Substitutions in a minibinder against a 3-hydroxyacyl-CoA dehydrogenase domain protein

The target was a 3-hydroxyacyl-CoA dehydrogenase C-terminal domain-containing protein from Obtectomera.

Target sequence: MYPNYEKNGDASAKDIDVAMKLGAGIPMGPLELADFTGLDTKQAILNVMLQTTGDPVFKPIPLLDKMVKEGKYGRKTGEGIYNY

Starting binder: SRLIEKIKKKFPGVEKEIEELLKEMGIEEPKDIDAVYLVLHLLHKALGMSPEEAVKTLKKIYNAKKKRRGSLKNPAKFIRKLAEALLIAFPGA

The predicted pose of the binder on its target:
Amino acid sequence: MYPNYEKNGDASAKDIDVAMKLGAGIPMGPLELADFTGLDTKQAILNVMLQTTGDPVFKPIPLLDKMVKEGKYGRKTGEGIYNY
Amino acid sequence: SRLIEKIKKKFPGVEKEIEELLKEMGIEEPKDIDAVYLVLHLLHKALGMSPEEAVKTLKKIYNAKKKRRGSLKNPAKFIRKLAEALLIAFPGA
Repeated sequence: MYPNYEKNGDASAKDIDVAMKLGAGIPMGPLELADFTGLDTKQAILNVMLQTTGDPVFKPIPLLDKMVKEGKYGRKTGEGIYNY
Repeated sequence: SRLIEKIKKKFPGVEKEIEELLKEMGIEEPKDIDAVYLVLHLLHKALGMSPEEAVKTLKKIYNAKKKRRGSLKNPAKFIRKLAEALLIAFPGA
């Protein structure tokens, strides 16, 4: 198994999602939610926001672009941030 | 970024609490401060927290991360990656 989002211990996908669930009291972490919705959908929305605002904060990170290019969209494809 | 500058104007009632949180995290670099404000914005707009609730919740998230690992050696990296994750999850917020 290999990490699809982050390899370091301080910022792994699991660490982010667990910290969010425990600290914010939400039932699904943000990266779990992104996989549930579809990374292709999230990438498309970010690109629309980039185009309409011109703000580089909306530029999809390279890892997201890479996963979508590889067909790793999340739950619906069996792979995304996590493996399913 | 223009979004981040606008965000900073929308948290006027919690500036002291944000400063205390930044000191606790050891965050001093402008880009890392910007990431903190982006996280607060997304907690506020996407998750429906007041500015006060968002700051308290970010402190809880940070403390949960520290407790799970026993320490957090690079808080700035954690915050940047959290901001990225929240923006991917809630890109229209």

The structures and binding effects described here, however plausible, were computed rather than measured.

The first trial altered the binder by changing arginine 2 to methionine and leucine 47 to valine. Its predicted grip on the target loosened sharply. Arg2 had hydrogen-bonded through its backbone to target Asp55, which Met2 only grazed, and Val47 lost a faint contact with target Met20. Removing a positive charge near an aspartate may have contributed. The starting design remained the current lead.

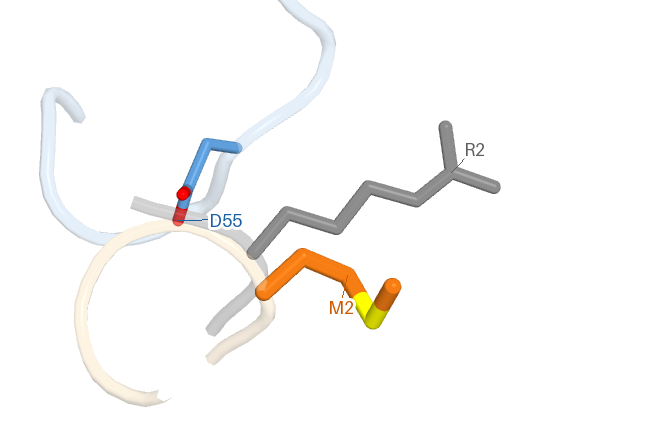
Arginine 2 to methionine beside target Asp55, with the old side chain gray, the new one orange and target residues blue. Here and below, any dashes link polar atoms that lie close in one sampled model; the text counts only contacts that most of the models share.

Checked in silico, phenylalanine 78 to histidine with leucine 82 to methionine looked like a major downgrade. Phe78 had rested on target Ile16 and Ala19, whereas His78 hydrogen-bonded to the backbone of target Asp10. Met82 kept the contact with target Met20. The polar bond was probably poor compensation for uncovering a hydrophobic patch.

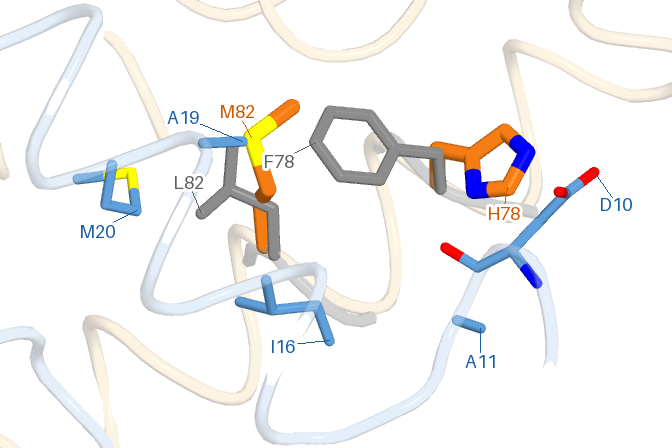
Phenylalanine 78 to histidine and leucine 82 to methionine, with target Asp10, Ile16, Ala19 and Met20.

Serine 1 to asparagine with leucine 87 to phenylalanine greatly weakened predicted binding. Leu87 had fitted against target Leu46, Val57 and Phe58, and the larger ring no longer engaged Leu46. Asn1 lost the serine's hydrogen bond to target Asp55, while binder Leu3 came away from Asp55 and Phe58, so the binder's N-terminus seemed to have lost its anchorage.

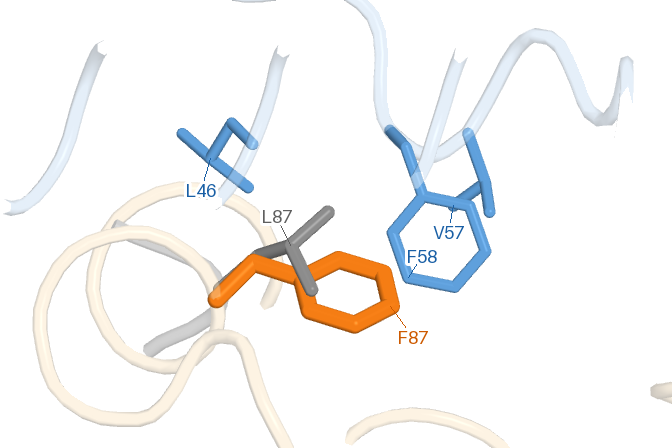
Leucine 87 to phenylalanine, with target Leu46, Val57 and Phe58.

Computed against the current lead, serine 1 to alanine with leucine 82 to glutamine was strongly negative for binding. Alanine, lacking a hydroxyl, gave up the bond to target Asp55. Gln82 left target Met20 to lie against Ile16 and hydrogen-bond to its backbone. An amide may have been a poor substitute for leucine on so nonpolar a surface.

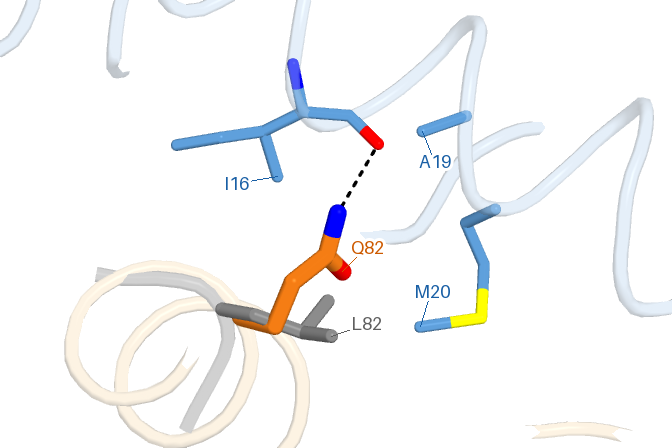
Leucine 82 to glutamine, with target Ile16, Ala19 and Met20.

For this binder, isoleucine 61 to valine with glycine 92 to asparagine was predicted to help binding. Val61 covered target Ala19, Met20 and Gly23 just as isoleucine had. Gly92 had scarcely reached target Ile45 and Met49, but Asn92 lay against them. That added coverage plausibly outweighed the contacts that binder Ala64 and Leu86 lost with target Leu22 and Met20, respectively, though neither substitution was tested alone. This became the current lead.

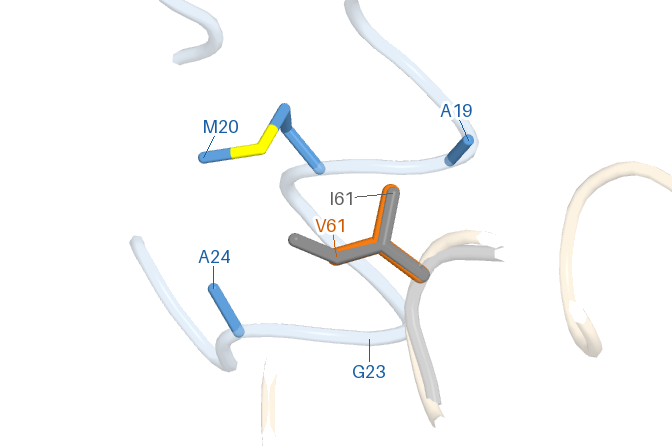
Isoleucine 61 to valine, with target Ala19, Met20, Gly23 and Ala24.

The binder was next altered by alanine 89 to methionine and proline 91 to leucine, and its modelled grip slackened greatly. Met89 kept target Pro30 and reached Leu33, but lost the backbone hydrogen bond to target Lys42. Leu91 exchanged the proline's contacts with target Lys42 and Ile45 for Phe58, retaining Leu46. Binder Phe90 also left Leu33, suggesting that a small residue and a rigid proline had helped to seat this turn.

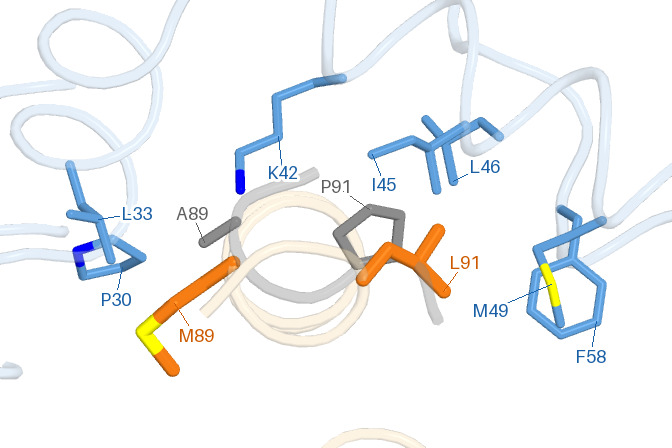
Alanine 89 to methionine and proline 91 to leucine, with target Pro30, Leu33, Lys42, Ile45, Leu46 and Phe58.

In silico, leucine 38 to proline with leucine 47 to isoleucine looked like a severe downgrade. Leu38 had only brushed target Val57 and Pro38 made no lasting contact, while position 47 stayed marginally in touch with target Met20. Binder Leu3 lost its backbone bond to target Asp55. These changes seemed too small to explain the result, and proline may have disrupted the binder's third helix.

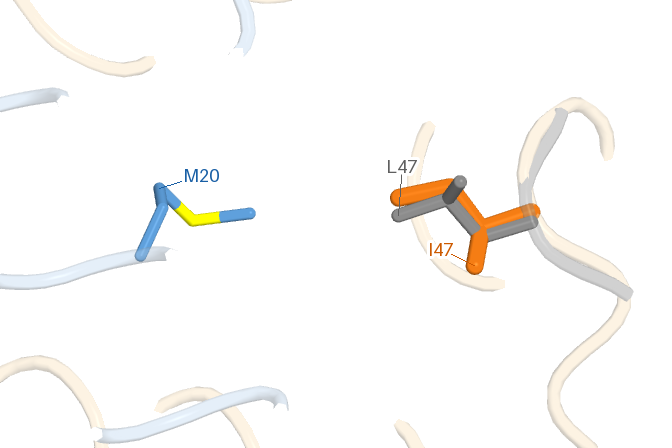
Leucine 47 to isoleucine, with target Met20.

Phenylalanine 90 to glutamate with proline 91 to leucine weakened predicted binding drastically, and the complex could not be modelled reliably. In the current lead, Phe90 lay on target Leu33 and Pro91 on target Lys42, Ile45 and Leu46. A charge beside that leucine could have been costly, as could the loss of the proline's rigidity.

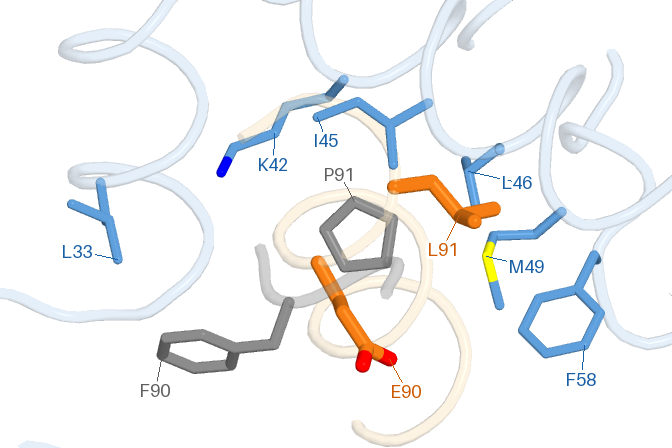
Phenylalanine 90 to glutamate and proline 91 to leucine, laid onto the earlier pose near target Leu33, Lys42, Ile45 and Leu46.

Compared with the current lead, valine 61 back to isoleucine with leucine 86 to phenylalanine was computed to be negative for binding. Position 61 kept the same partners, while Phe86 contacted target Met20 in place of Pro30. Binder Lys77 gained a salt bridge to target Glu6. Leaving Pro30 might have mattered, but the restored isoleucine could also have contributed.

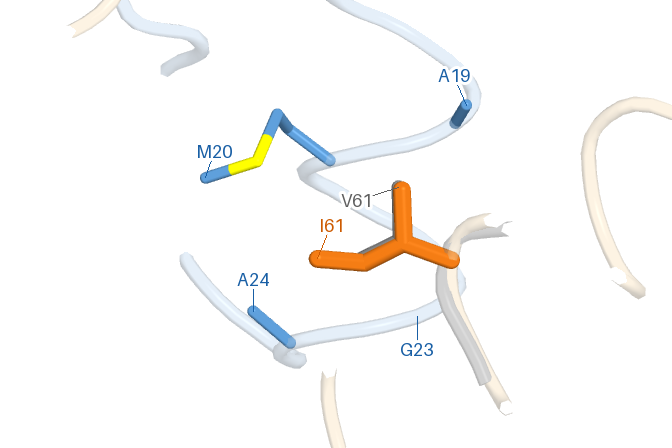
Valine 61 to isoleucine, with target Ala19, Met20, Gly23 and Ala24.

Serine 1 to valine with leucine 86 to valine was expected to hinder binding. Val86 still touched target Pro30, but Val1 lacked the serine's hydrogen bond to target Asp55. That bond was the clearest loss, although valine's modest helix propensity may also have counted at position 86.

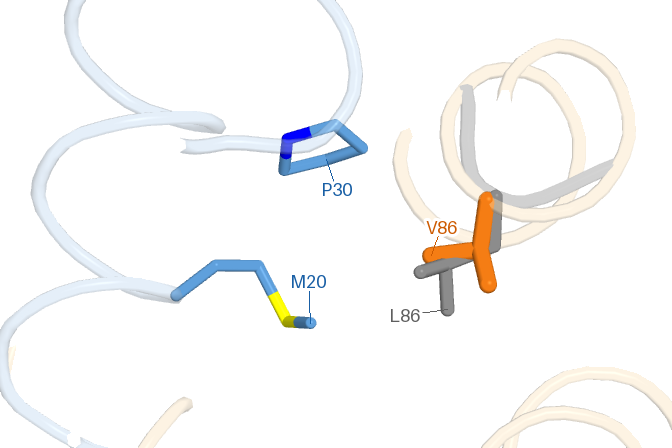
Leucine 86 to valine, with target Met20 and Pro30.

With leucine 82 changed to alanine and asparagine 92 to tyrosine, the binder's predicted grip loosened. Ala82 lost target Met20 and only skimmed Ile16, and Tyr92 kept target Ile45 but not Met49. Binder Ala64 and Leu86 recovered their earlier contacts, while binder Arg69 lost its bond to the backbone of target Gly9. Thinner packing on the methionines was a plausible cause.

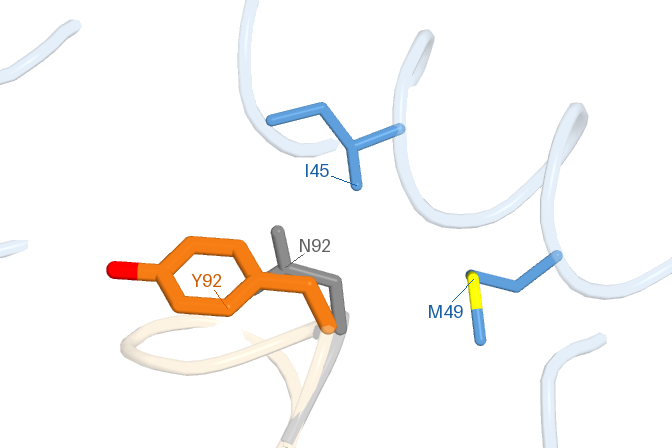
Asparagine 92 to tyrosine, with target Ile45 and Met49.

Checked computationally, alanine 85 to phenylalanine with leucine 87 to isoleucine looked like a downgrade. Phe85 kept target Leu31 but left Pro30 for Ala13 and Ile16. Ile87 held target Phe58 while losing Leu46 and Val57, and binder Asn92 came off target Ile45 and Met49. Despite new contacts elsewhere, the altered shapes appeared to unseat the binder's C-terminal end.

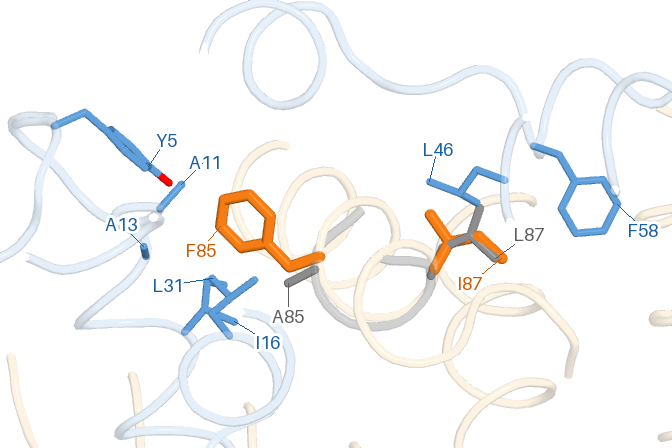
Alanine 85 to phenylalanine and leucine 87 to isoleucine, with target Ala13, Ile16, Leu31, Leu46 and Phe58.

Lysine 73 to asparagine with phenylalanine 90 to valine markedly weakened modelled binding. Asn73 made a backbone hydrogen bond to target Asp10, which the lysine had hardly approached. Val90 contacted target Phe58 instead of Leu33, and the binder's N-terminus lost its hold on Asp55 and Phe58. The smaller side chain may have let this end of the interface rearrange.

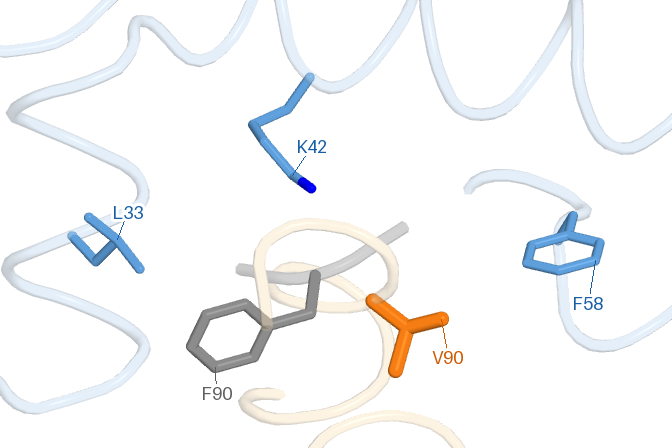
Phenylalanine 90 to valine, with target Leu33, Lys42 and Phe58.

Computed against the current lead, lysine 77 to valine with leucine 86 to tryptophan was roughly flat for binding and was not kept. Trp86 retained target Pro30, unlike the earlier phenylalanine, and added Met20 and Ile26. Val77 largely withdrew from target Ala11, and binder Arg69 and Asn92 lost target Gly9 and Ile45, respectively. Gains and losses may have cancelled, but there was evidently room for a large ring at position 86.

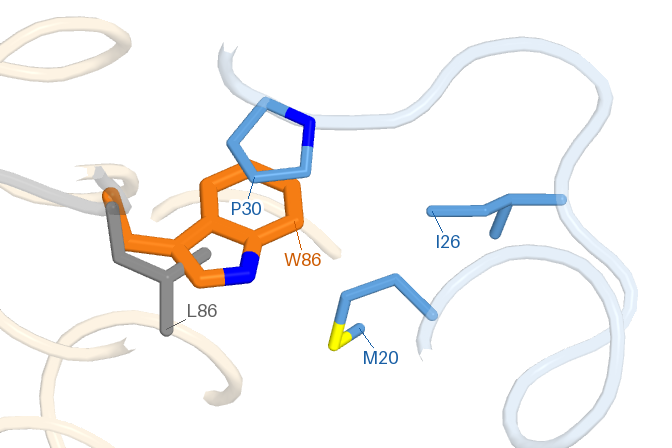
Leucine 86 to tryptophan, with target Met20, Ile26 and Pro30.

For this binder, arginine 68 to alanine with alanine 85 to proline was predicted to hinder binding severely, and no trustworthy pose emerged. Arg68 had formed a salt bridge with target Asp15 and leaned on Val18, while Ala85 had sat against target Pro30 and Leu31. Either removing the charge or putting proline inside the binder's fifth helix could have been responsible.

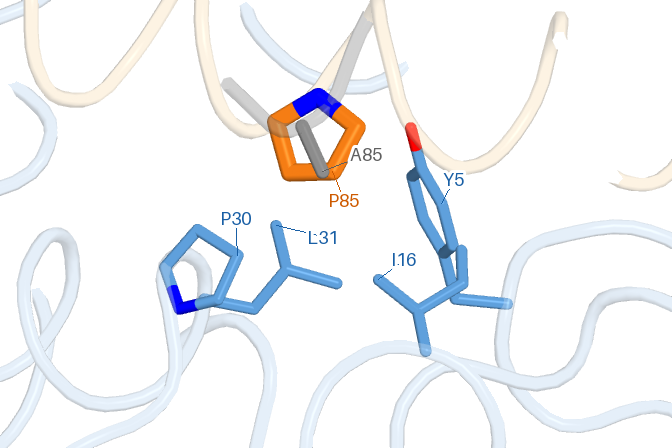
Alanine 85 to proline, laid onto the earlier pose near target Pro30 and Leu31.

The binder was then altered by valine 61 to tryptophan and leucine 87 to phenylalanine. Its predicted grip fell away steeply, leaving the bound arrangement uncertain. Val61 had lain close against target Ala19, Met20 and Gly23, where an indole probably had little room. Phe87, replacing the leucine against target Leu46, Val57 and Phe58, had already appeared in another much weaker variant.

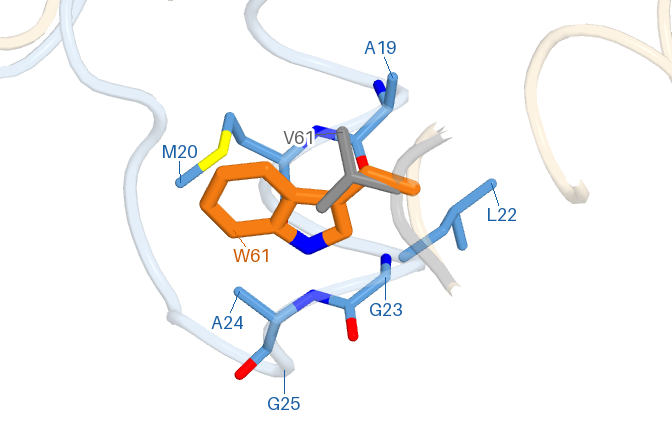
Valine 61 to tryptophan, laid onto the earlier pose near target Ala19, Met20 and Gly23.

In silico, lysine 65 to leucine with lysine 66 to leucine looked like an upgrade. Lys65 had formed salt bridges with target Asp10 and Asp15, whereas Leu65 nestled against Ala11, Asp15 and Ala19. Binder Arg68 and Arg69 still paired with Asp15, and Arg69 gained a bond to the Asp10 backbone, although binder Leu72 and Asn74 let go of Asp10. Perhaps covering the alanines was worth more than another charge. Position 66 had no stable target contact before or after, but could have acted through the fold. This became the current lead.

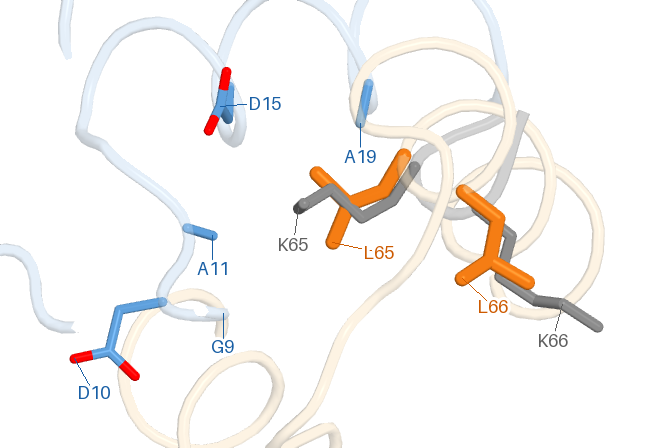
Lysine 65 to leucine and lysine 66 to leucine, with target Asp10, Ala11, Asp15 and Ala19.

Leucine 72 to histidine with lysine 77 to asparagine left predicted binding essentially unchanged and was not carried forward. His72 gave up only glancing contacts with target Gly9 and Ala11. Asn77 traded a salt bridge with target Asp10 for a hydrogen bond to the Ala11 backbone. Binder Phe78 picked up target Ala19 as Leu65 left Ala11 and Ala19, apparently an even exchange.

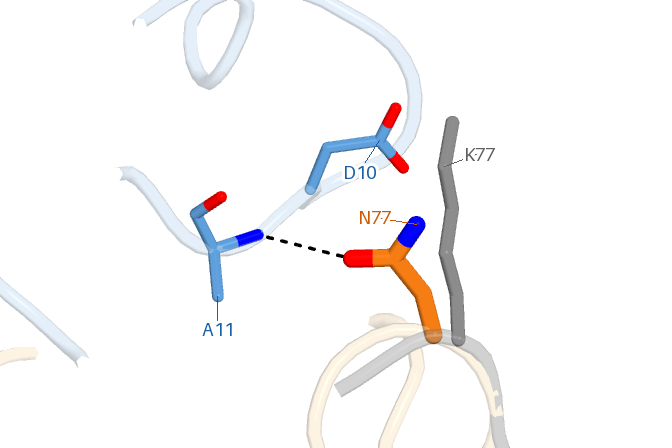
Lysine 77 to asparagine, with target Asp10 and Ala11.

Computed against the current lead, lysine 60 to tyrosine with isoleucine 88 to valine was about neutral for binding and was not adopted. Tyr60 lay over target Gly23 as the lysine had. Val88 kept target Lys42 but lost the target's Ile61 and Leu64, suggesting that those contacts were dispensable, unless the tyrosine compensated.

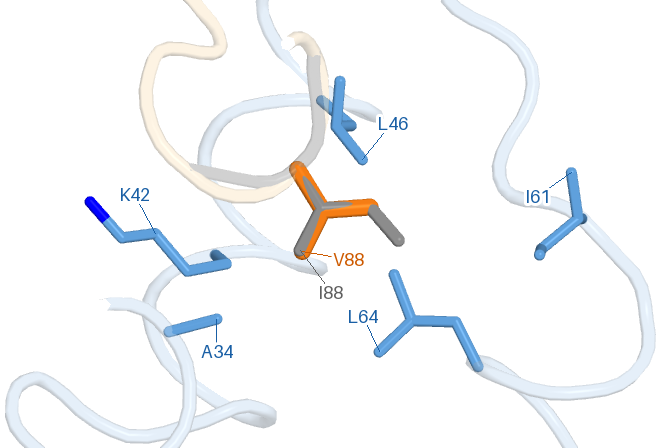
Isoleucine 88 to valine, with target Lys42, Ile61 and Leu64.

The best design overall carried isoleucine 61 to valine, lysine 65 to leucine, lysine 66 to leucine and glycine 92 to asparagine. It was predicted to bind far better than the starting design, with a confidently modelled interface.

Final binder: SRLIEKIKKKFPGVEKEIEELLKEMGIEEPKDIDAVYLVLHLLHKALGMSPEEAVKTLKKVYNALLKRRGSLKNPAKFIRKLAEALLIAFPNA

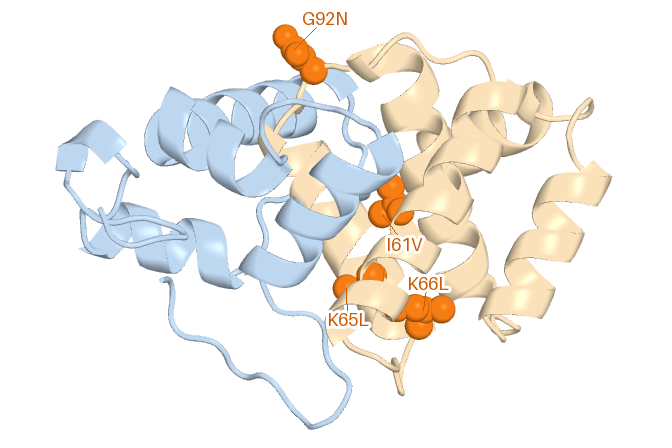
The final complex, with the target pale blue, the binder pale orange and side chains that differ from the start as orange spheres.

Since substitutions came in pairs, preferences at single positions remain inferences. The predictions favored a closely fitted hydrophobic face on the binder's fourth and fifth helices: Val61, Leu65, Phe78 and Leu82 over target Ile16, Ala19 and Met20, a small Ala85 on target Pro30 and Leu31, and Leu87 against target Leu46, Val57 and Phe58. Beyond these, they favored Ala89, Phe90 and Pro91 along target Pro30, Leu33 and Lys42 through Leu46, with Asn92 reaching Met49. At the polar edges, they favored binder Ser1 and its neighbors hydrogen-bonding to target Asp55, and Arg68 and Arg69 pairing with target Asp15.

Binder positions 60, 72, 77 and 88 appeared tolerant, and position 86 accepted a tryptophan that still touched target Pro30. The predictions argued against prolines within helices, polar side chains at 78, 82 or 90, large rings at 61, 85 or 87, and replacing Ser1 or Pro91.